Editing a nanobody against a DUF7768 domain

A phenylalanine stands amid the leucines, alanine and methionine of a helical face on the target, a DUF7768 domain-containing protein. The starting nanobody covered it with side chains from its CDR1 and CDR2 loops. All structures and binding effects described here came from computation rather than experiment.

Target sequence: MKKVYICSPYRPTGQNPEAERKRNVEKAQTACRLAIDAGYLPLAPHLYFTQMLNDDELFERFLGMAYGSLWLDEADEMWVIGTELSDGMKQELEYARKKNIPVTMKKV

Starting nanobody: QVQLQESGGGLVQAGGSLRLSCKASGIDIKYFIMTWYRQAPGKERELVALIFSEDLRDTVDSVKGRFTISRDNVQNTVYLEMNNLKPEDTAVYYCNAFDLERYTFYWGQGTQVTVSS

This is the structural model for those sequences.
């Protein structure tokens, strides 16, 4: 079964951060459902680790990203969700390209 | 037995540069989150920079653009390259290794960095 890493925004950047975070979570969940329907195993570290780690604490945010990079190493491809790339998404995209992980832009 | 030995500290004039090293034994740093912390007199120890891989590292905003963390997995050593040093960078710098598997932190003894104005 192919594993797809879901690269999508999580951290709010605008004036209504709670609403923006909720929309980002829903978008990521929709992308995961799209992956399931296409026969993929979705890997979404930002949906998973942010439930257990405090993303506002620097070490815990970094720990979550470290776990995410270990999952990305196991991925067969990456789906980049949306057109506005956060700093975290840019780092993940650069990593995927350096490791020759196929990247696809997806709309959800 | 895990040991972290910092070196490379010293006295330097403002605007100068230093390179700190943290030699590890008893662990393979490739599998650890390696972190530099610092503690100035009368202040709490604060995080400065972290590295998990060549492609995953970060520094705090106060040193961004001036400090770079790196590692050499063959030498089992972590580095902190410090440029454009300022008196407020004066502190004891500590190397830290975090074991993701055991959720355990290991600390070095620290190396003094003193930046004169």

Numbering runs sequentially along each chain, not by an antibody scheme. Edited residues always belong to the binder, and each step was made on and compared with the current lead, initially the starting nanobody.

The first step was S53->R in CDR2, where serine had no steady target contact. Predicted affinity rose. The arginine formed a salt bridge with target D73, hydrogen-bonded to S69 and Y95, and lay against Y95. Its length and positive charge probably let it reach polar partners that serine could not. This design became the current lead.

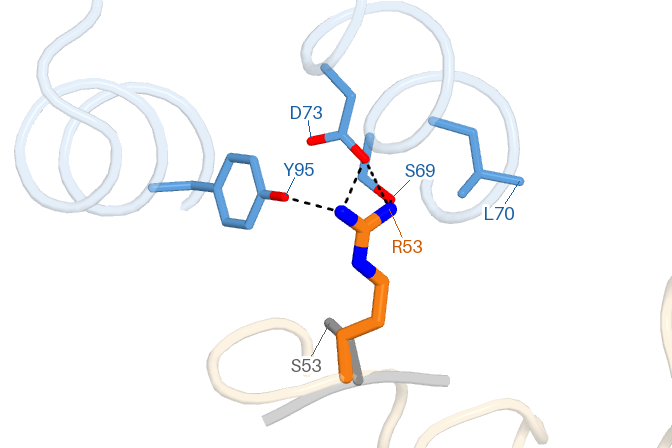
S53->R near target S69, D73 and Y95, with the old side chain gray, the new one orange and target residues blue. Dashes in these pictures mark polar contacts in a single prediction; a bond that most other predictions lack is treated as absent in the text.

Next came D55->W in CDR2 and F98->L in CDR3. The aspartate had formed a salt bridge with target K98, and the phenylalanine had touched target F59. The pair was predicted to improve binding and was carried forward. Tryptophan spread across target S69, Q91, E92 and Y95, while leucine kept the F59 contact. The broad ring may have more than repaid the lost salt bridge, though neither edit was tested alone.

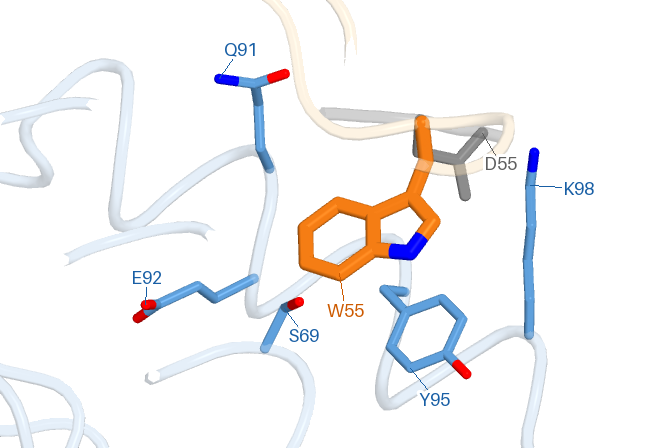
D55->W beside target S69, Q91, E92, Y95 and K98.

Step 3 combined F52->I, R53->G and Y103->D. F52 had rested on target F62, A66 and L70, R53 had held its polar network around target D73, and Y103 in CDR3 had touched target L63. Predicted affinity fell sharply, and the edits were dropped. No reliable bound arrangement emerged, perhaps because nonpolar and polar contacts were stripped away together.

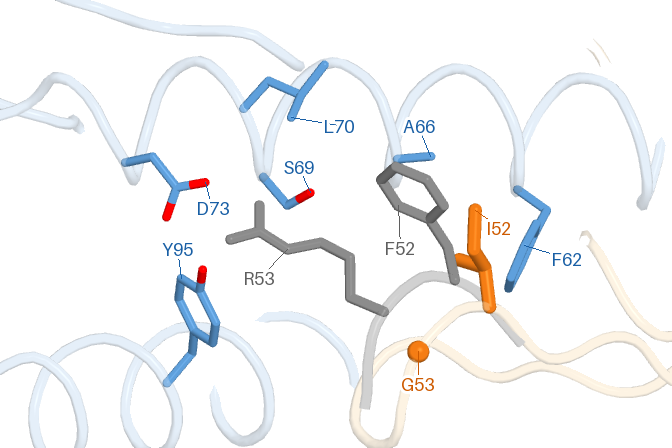
F52->I and R53->G, with target F62, A66, L70 and D73.

In step 4, L50->F replaced a CDR2 leucine lying on target L58, F59 and F62, and F105->K replaced a CDR3 ring on target F59. This was computed to be unfavorable and was not kept. F50 touched the same residues as leucine, but K105 found no stable partner. Less cover on F59, or extra bulk at 50, could explain the result.

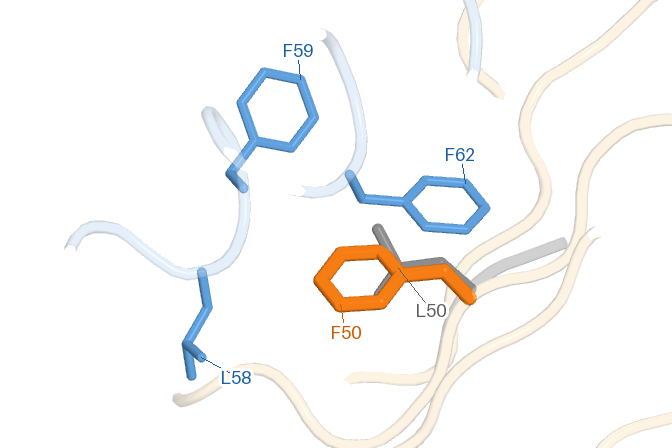
L50->F against target L58, F59 and F62.

Step 5 made T35->F, L50->S and F105->H. T35 in CDR1 had no consistent contact, L50 spanned target L58, F59 and F62, and F105 met F59. The combination was predicted to boost binding and became the current lead. F35 and H105 both met target F59, while S50 touched only F62. Binder V60 also gained target L58, and binder K64 formed a salt bridge with target D87. The small serine may have made room for the new ring at 35, but the individual contributions were unresolved.

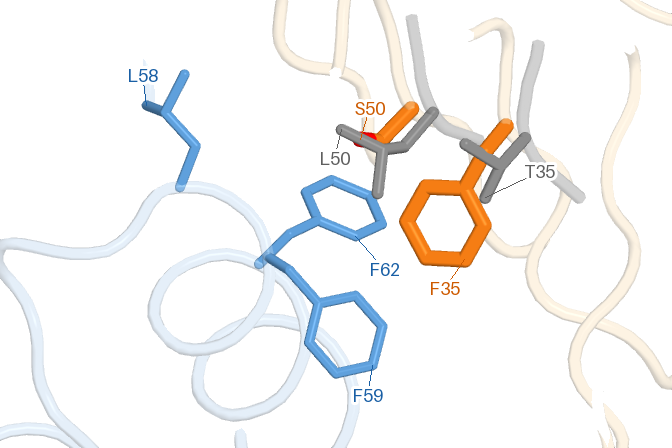
L50->S and T35->F near target L58, F59 and F62.

S50->G, F52->W and D58->G followed. All three old residues had touched target F62, with F52 also reaching A66 and L70. Predicted affinity dropped steeply, so the current lead stood. The glycines only grazed F62, and W52 kept A66 and hydrogen-bonded to target S69 but lost F62 and L70. Uncovering F62 was a likely cost.

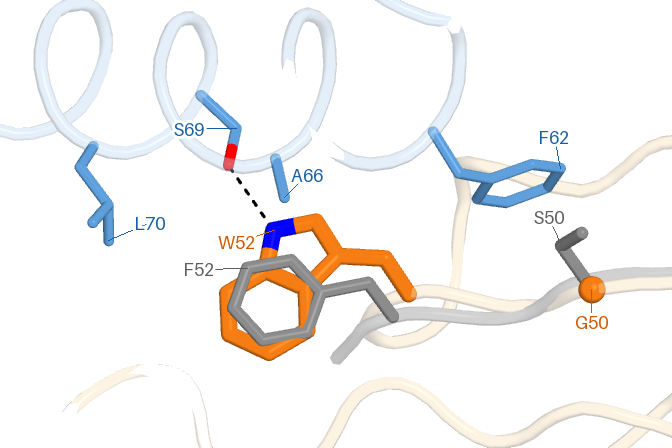
F52->W and S50->G, with target F62, A66, S69 and L70.

Step 7 paired S50->K, at the contact with target F62, with R53->M, at the bonds to target S69, D73 and Y95. These edits were predicted to impair binding severely and were discarded. The complex could not be modelled with confidence. Methionine cannot form a salt bridge, and lysine may have put a charge into nonpolar surroundings.

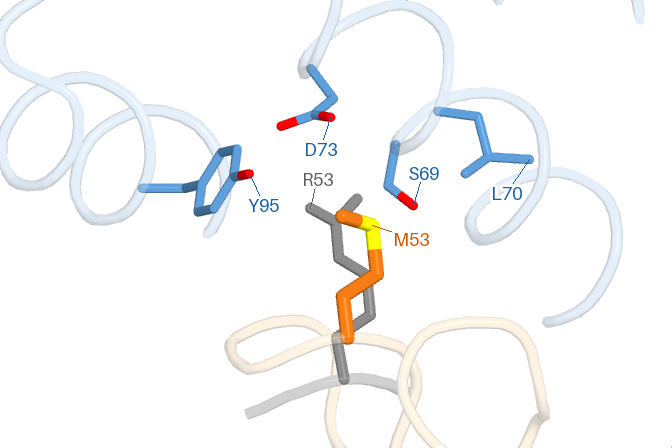
R53->M near target S69, D73 and Y95.

Step 8 brought I33->V, W55->L and L56->I. I33 had touched target F62 and A66, W55 the patch around Q91 and Y95, and L56 target F62, M65 and A66. Predicted affinity fell, leaving the current lead in place. Both V33 and I56 lost A66, although I56 gained S69 and Y95, and L55 shifted to target E94 and K98. These smaller or differently branched side chains probably fitted less closely.

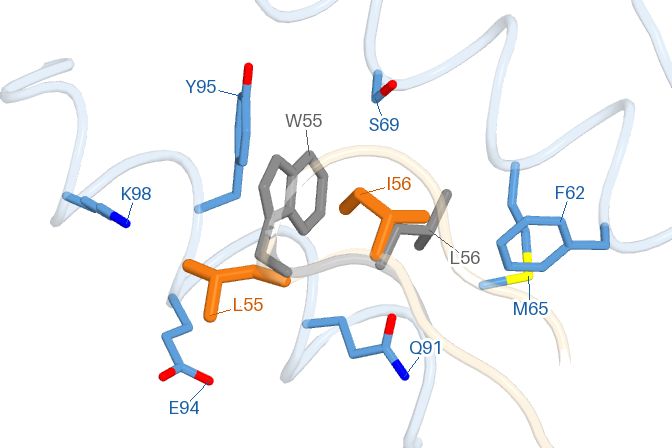
L56->I and W55->L, with target F62, M65, E94, Y95 and K98.

Then came S50->L and R57->K in CDR2. Serine had touched target F62, and the backbone of R57 had hydrogen-bonded to target Q91. The pair was computed to be strongly unfavorable and was set aside. L50 regained target L58 and F59, and K57 kept the backbone bond, but binder I33 lost A66, R53 lost a bond to S69, and the K64 salt bridge disappeared. Leucine had been acceptable before F35 arrived, so the two may have crowded each other.

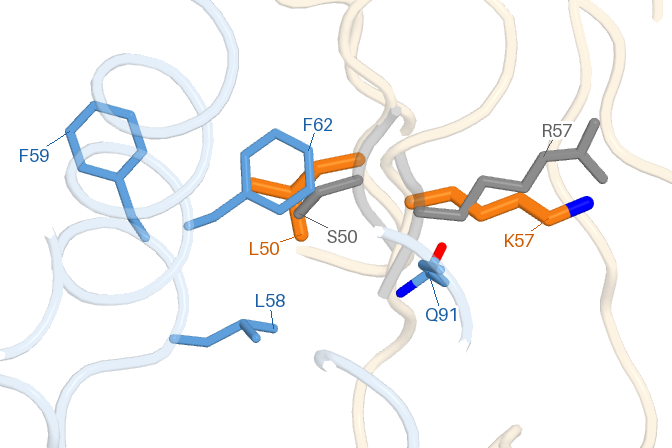
S50->L and R57->K, with target L58, F59, F62 and Q91.

Step 10 was L56->H alone, at the leucine lying on target F62, M65 and A66. It was predicted to diminish binding greatly and was not adopted. Histidine retained only M65. Nearby, binder R53 lost its bond to target Y95, and W55 lost target Q91 and E92. A polar ring apparently suited this nonpolar spot poorly and unsettled its neighbors.

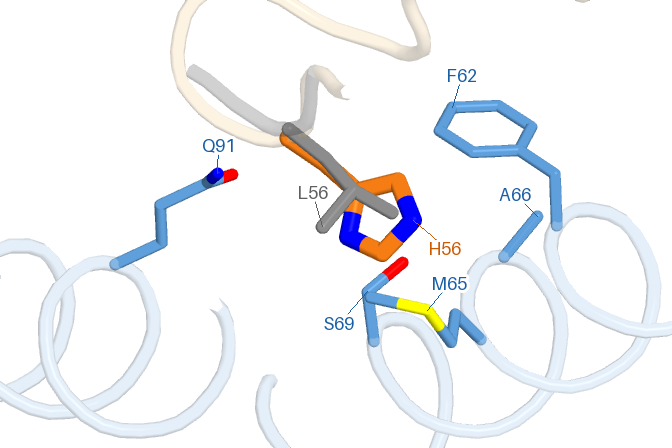
L56->H beside target F62, M65 and A66.

In step 11, S50->L was combined with W55->V, altering the contacts with target F62 and with target S69, Q91, E92 and Y95. Predicted affinity declined, and neither edit was retained. L50 again spanned target L58, F59 and F62, and binder I33 again lost A66. Valine reached only target Q91 and E94. Crowding at 50 and reduced coverage at 55 were both plausible causes.

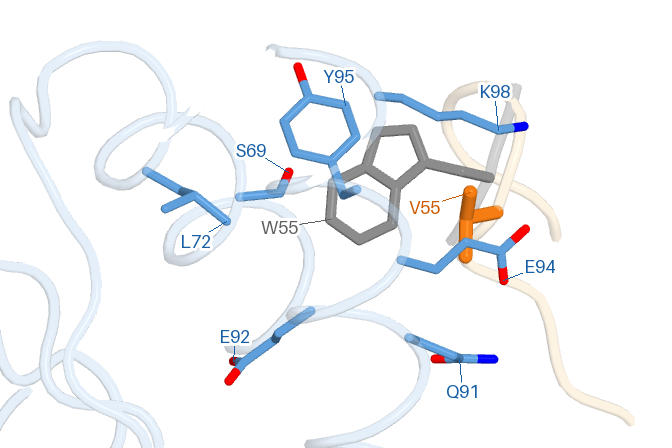
W55->V near target Q91, E92, E94 and Y95.

Step 12 was R53->H, at the arginine bonded to target S69, D73 and Y95. The edit was predicted to impair binding, so arginine stayed. Histidine touched S69 and hydrogen-bonded to D73, but lacked the salt bridge and the bonds to S69 and Y95. Shorter and mostly neutral, it seemed only a partial substitute.

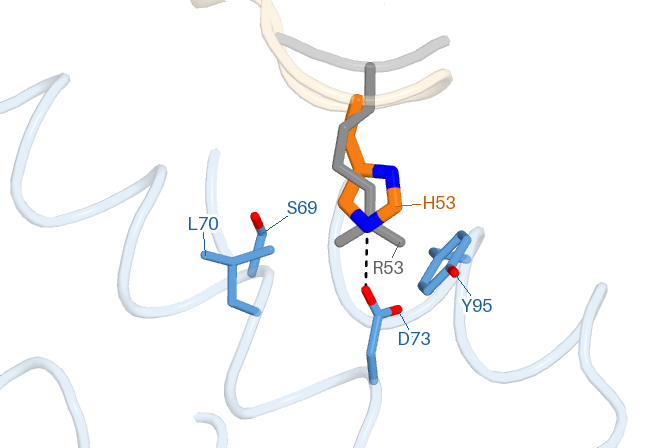
R53->H with target S69, D73 and Y95.

R57->Y then altered the residue whose backbone bonded to target Q91. Predicted affinity was essentially unchanged, and the current lead was kept. Tyrosine preserved the bond and leaned on Q91, while binder K64 lost its salt bridge with target D87. A bond made through the backbone can survive a change of side chain, which may explain the tolerance.

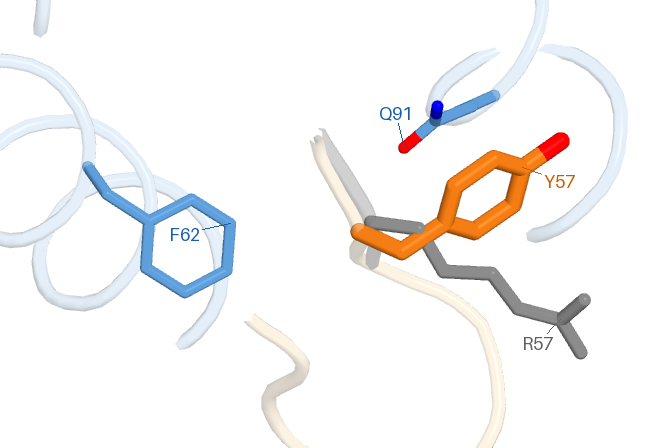
R57->Y near target F62 and Q91.

Step 14 joined S50->G, I51->V and L100->I. S50 had touched target F62, I51 had merely brushed it, and L100 in CDR3 had rested on target Y67. The set was computed to be highly unfavorable and was abandoned. G50 and V51 hardly met F62, and I100 only skimmed target L63, Y67 and L70. Looser packing in both loops may have been responsible.

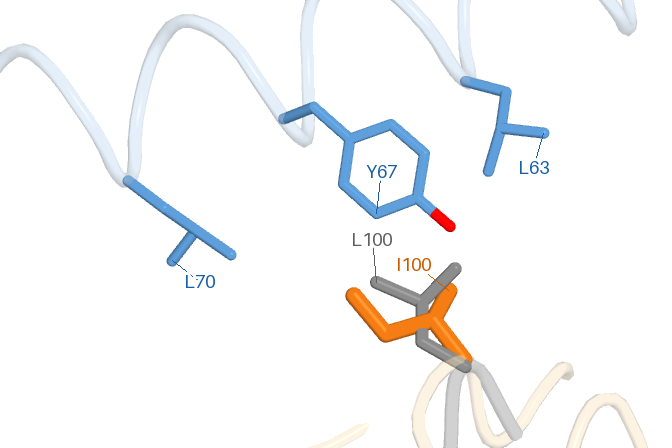
L100->I beside target L63, Y67 and L70.

Step 15 made R53->E and D58->Y, replacing the partner of target D73 and a residue touching target F62. Predicted affinity went down, and the current lead remained. Y58 contacted target L58 and F62, but E53 placed a negative charge close to D73. Repulsion in place of a salt bridge probably outweighed any added packing.

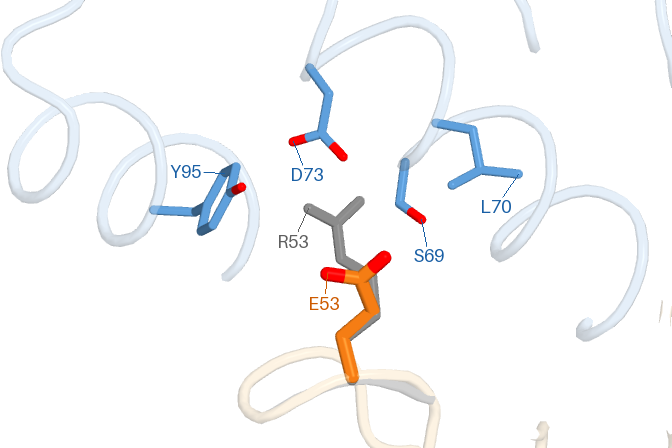
R53->E near target S69, D73 and Y95.

Y103->L replaced the ring on target L63. The edit was computed to be about neutral and was not carried forward. Leucine left L63 and just brushed target Y67, suggesting that the tyrosine contact had contributed little.

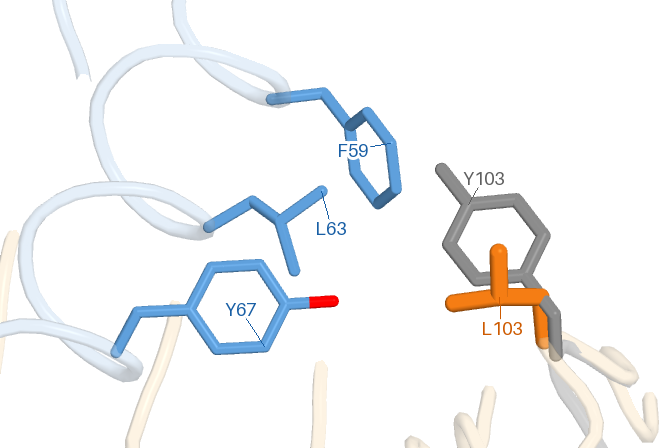
Y103->L with target F59, L63 and Y67.

Step 17 combined F52->L, L56->M and R57->K. F52 and L56 had shared target F62 and A66, also reaching L70 and M65 respectively, and R57 had bonded to target Q91. Predicted affinity fell a long way, and the edits were dropped. L52 kept only A66, M56 touched target M65 and S69, and K57 preserved the backbone bond. Both 52 and 56 had let go of F62, a likely source of the decline.

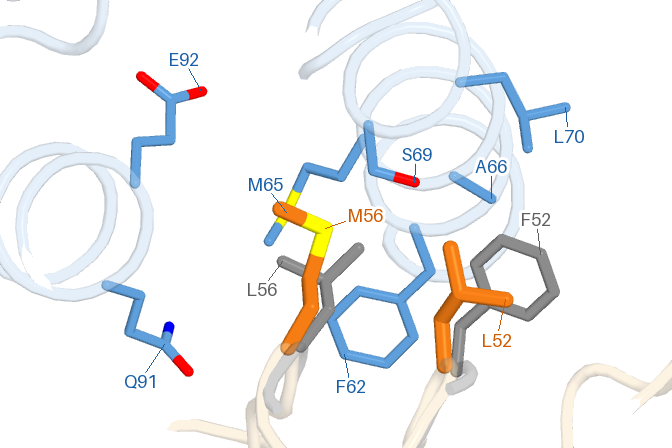
L56->M and F52->L, with target F62, M65, A66, S69 and L70.

I33->L changed the CDR1 residue on target F62 and A66. Predicted affinity held roughly level, and isoleucine was retained. Leucine made the same contacts, and binder F35 gained F62. Either isomer appeared to fill the space adequately.

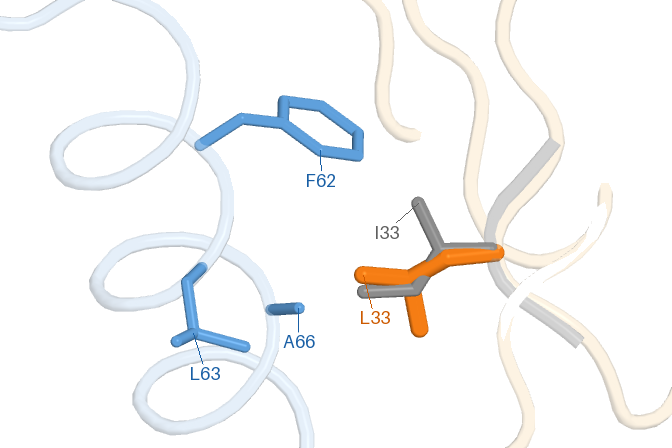
I33->L against target F62, L63 and A66.

The best design was the one from step 5, carrying T35->F, L50->S, S53->R, D55->W, F98->L and F105->H. Its interface was modelled with confidence, and its predicted affinity was far above that of the start.

Final nanobody: QVQLQESGGGLVQAGGSLRLSCKASGIDIKYFIMFWYRQAPGKERELVASIFREWLRDTVDSVKGRFTISRDNVQNTVYLEMNNLKPEDTAVYYCNALDLERYTHYWGQGTQVTVSS

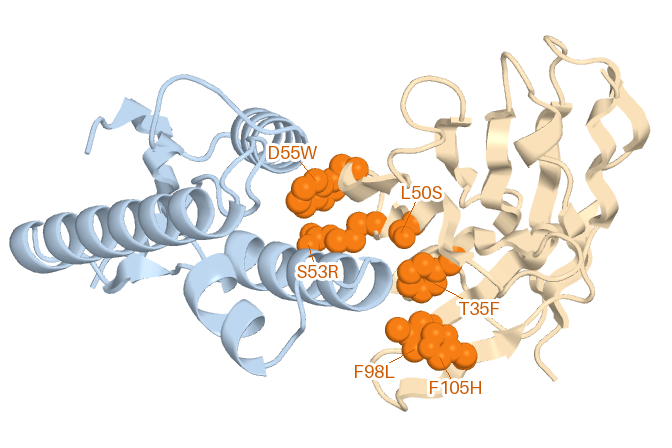
The final complex, with the target pale blue, the binder pale orange and side chains that differ from the start as orange spheres.

The predictions favored nonpolar cover over target F62 and A66, supplied by binder F52, L56 and isoleucine or leucine at 33. Target F59 was covered by binder F35, L47, L98 and H105, with a small serine at 50, while L100 met target Y67. At the polar edge, they favored arginine at 53 for target D73, S69 and Y95, and a broad tryptophan at 55 for the patch around Q91 and Y95. Position 57 tolerated tyrosine, and 103 tolerated leucine.

The clearest things to avoid, by single-edit predictions, were histidine at 56 or 53. Combined edits also argued, less decisively, against a negative charge facing target D73, replacing F52, shrinking W55, and glycine, lysine or leucine at 50 once F35 was present.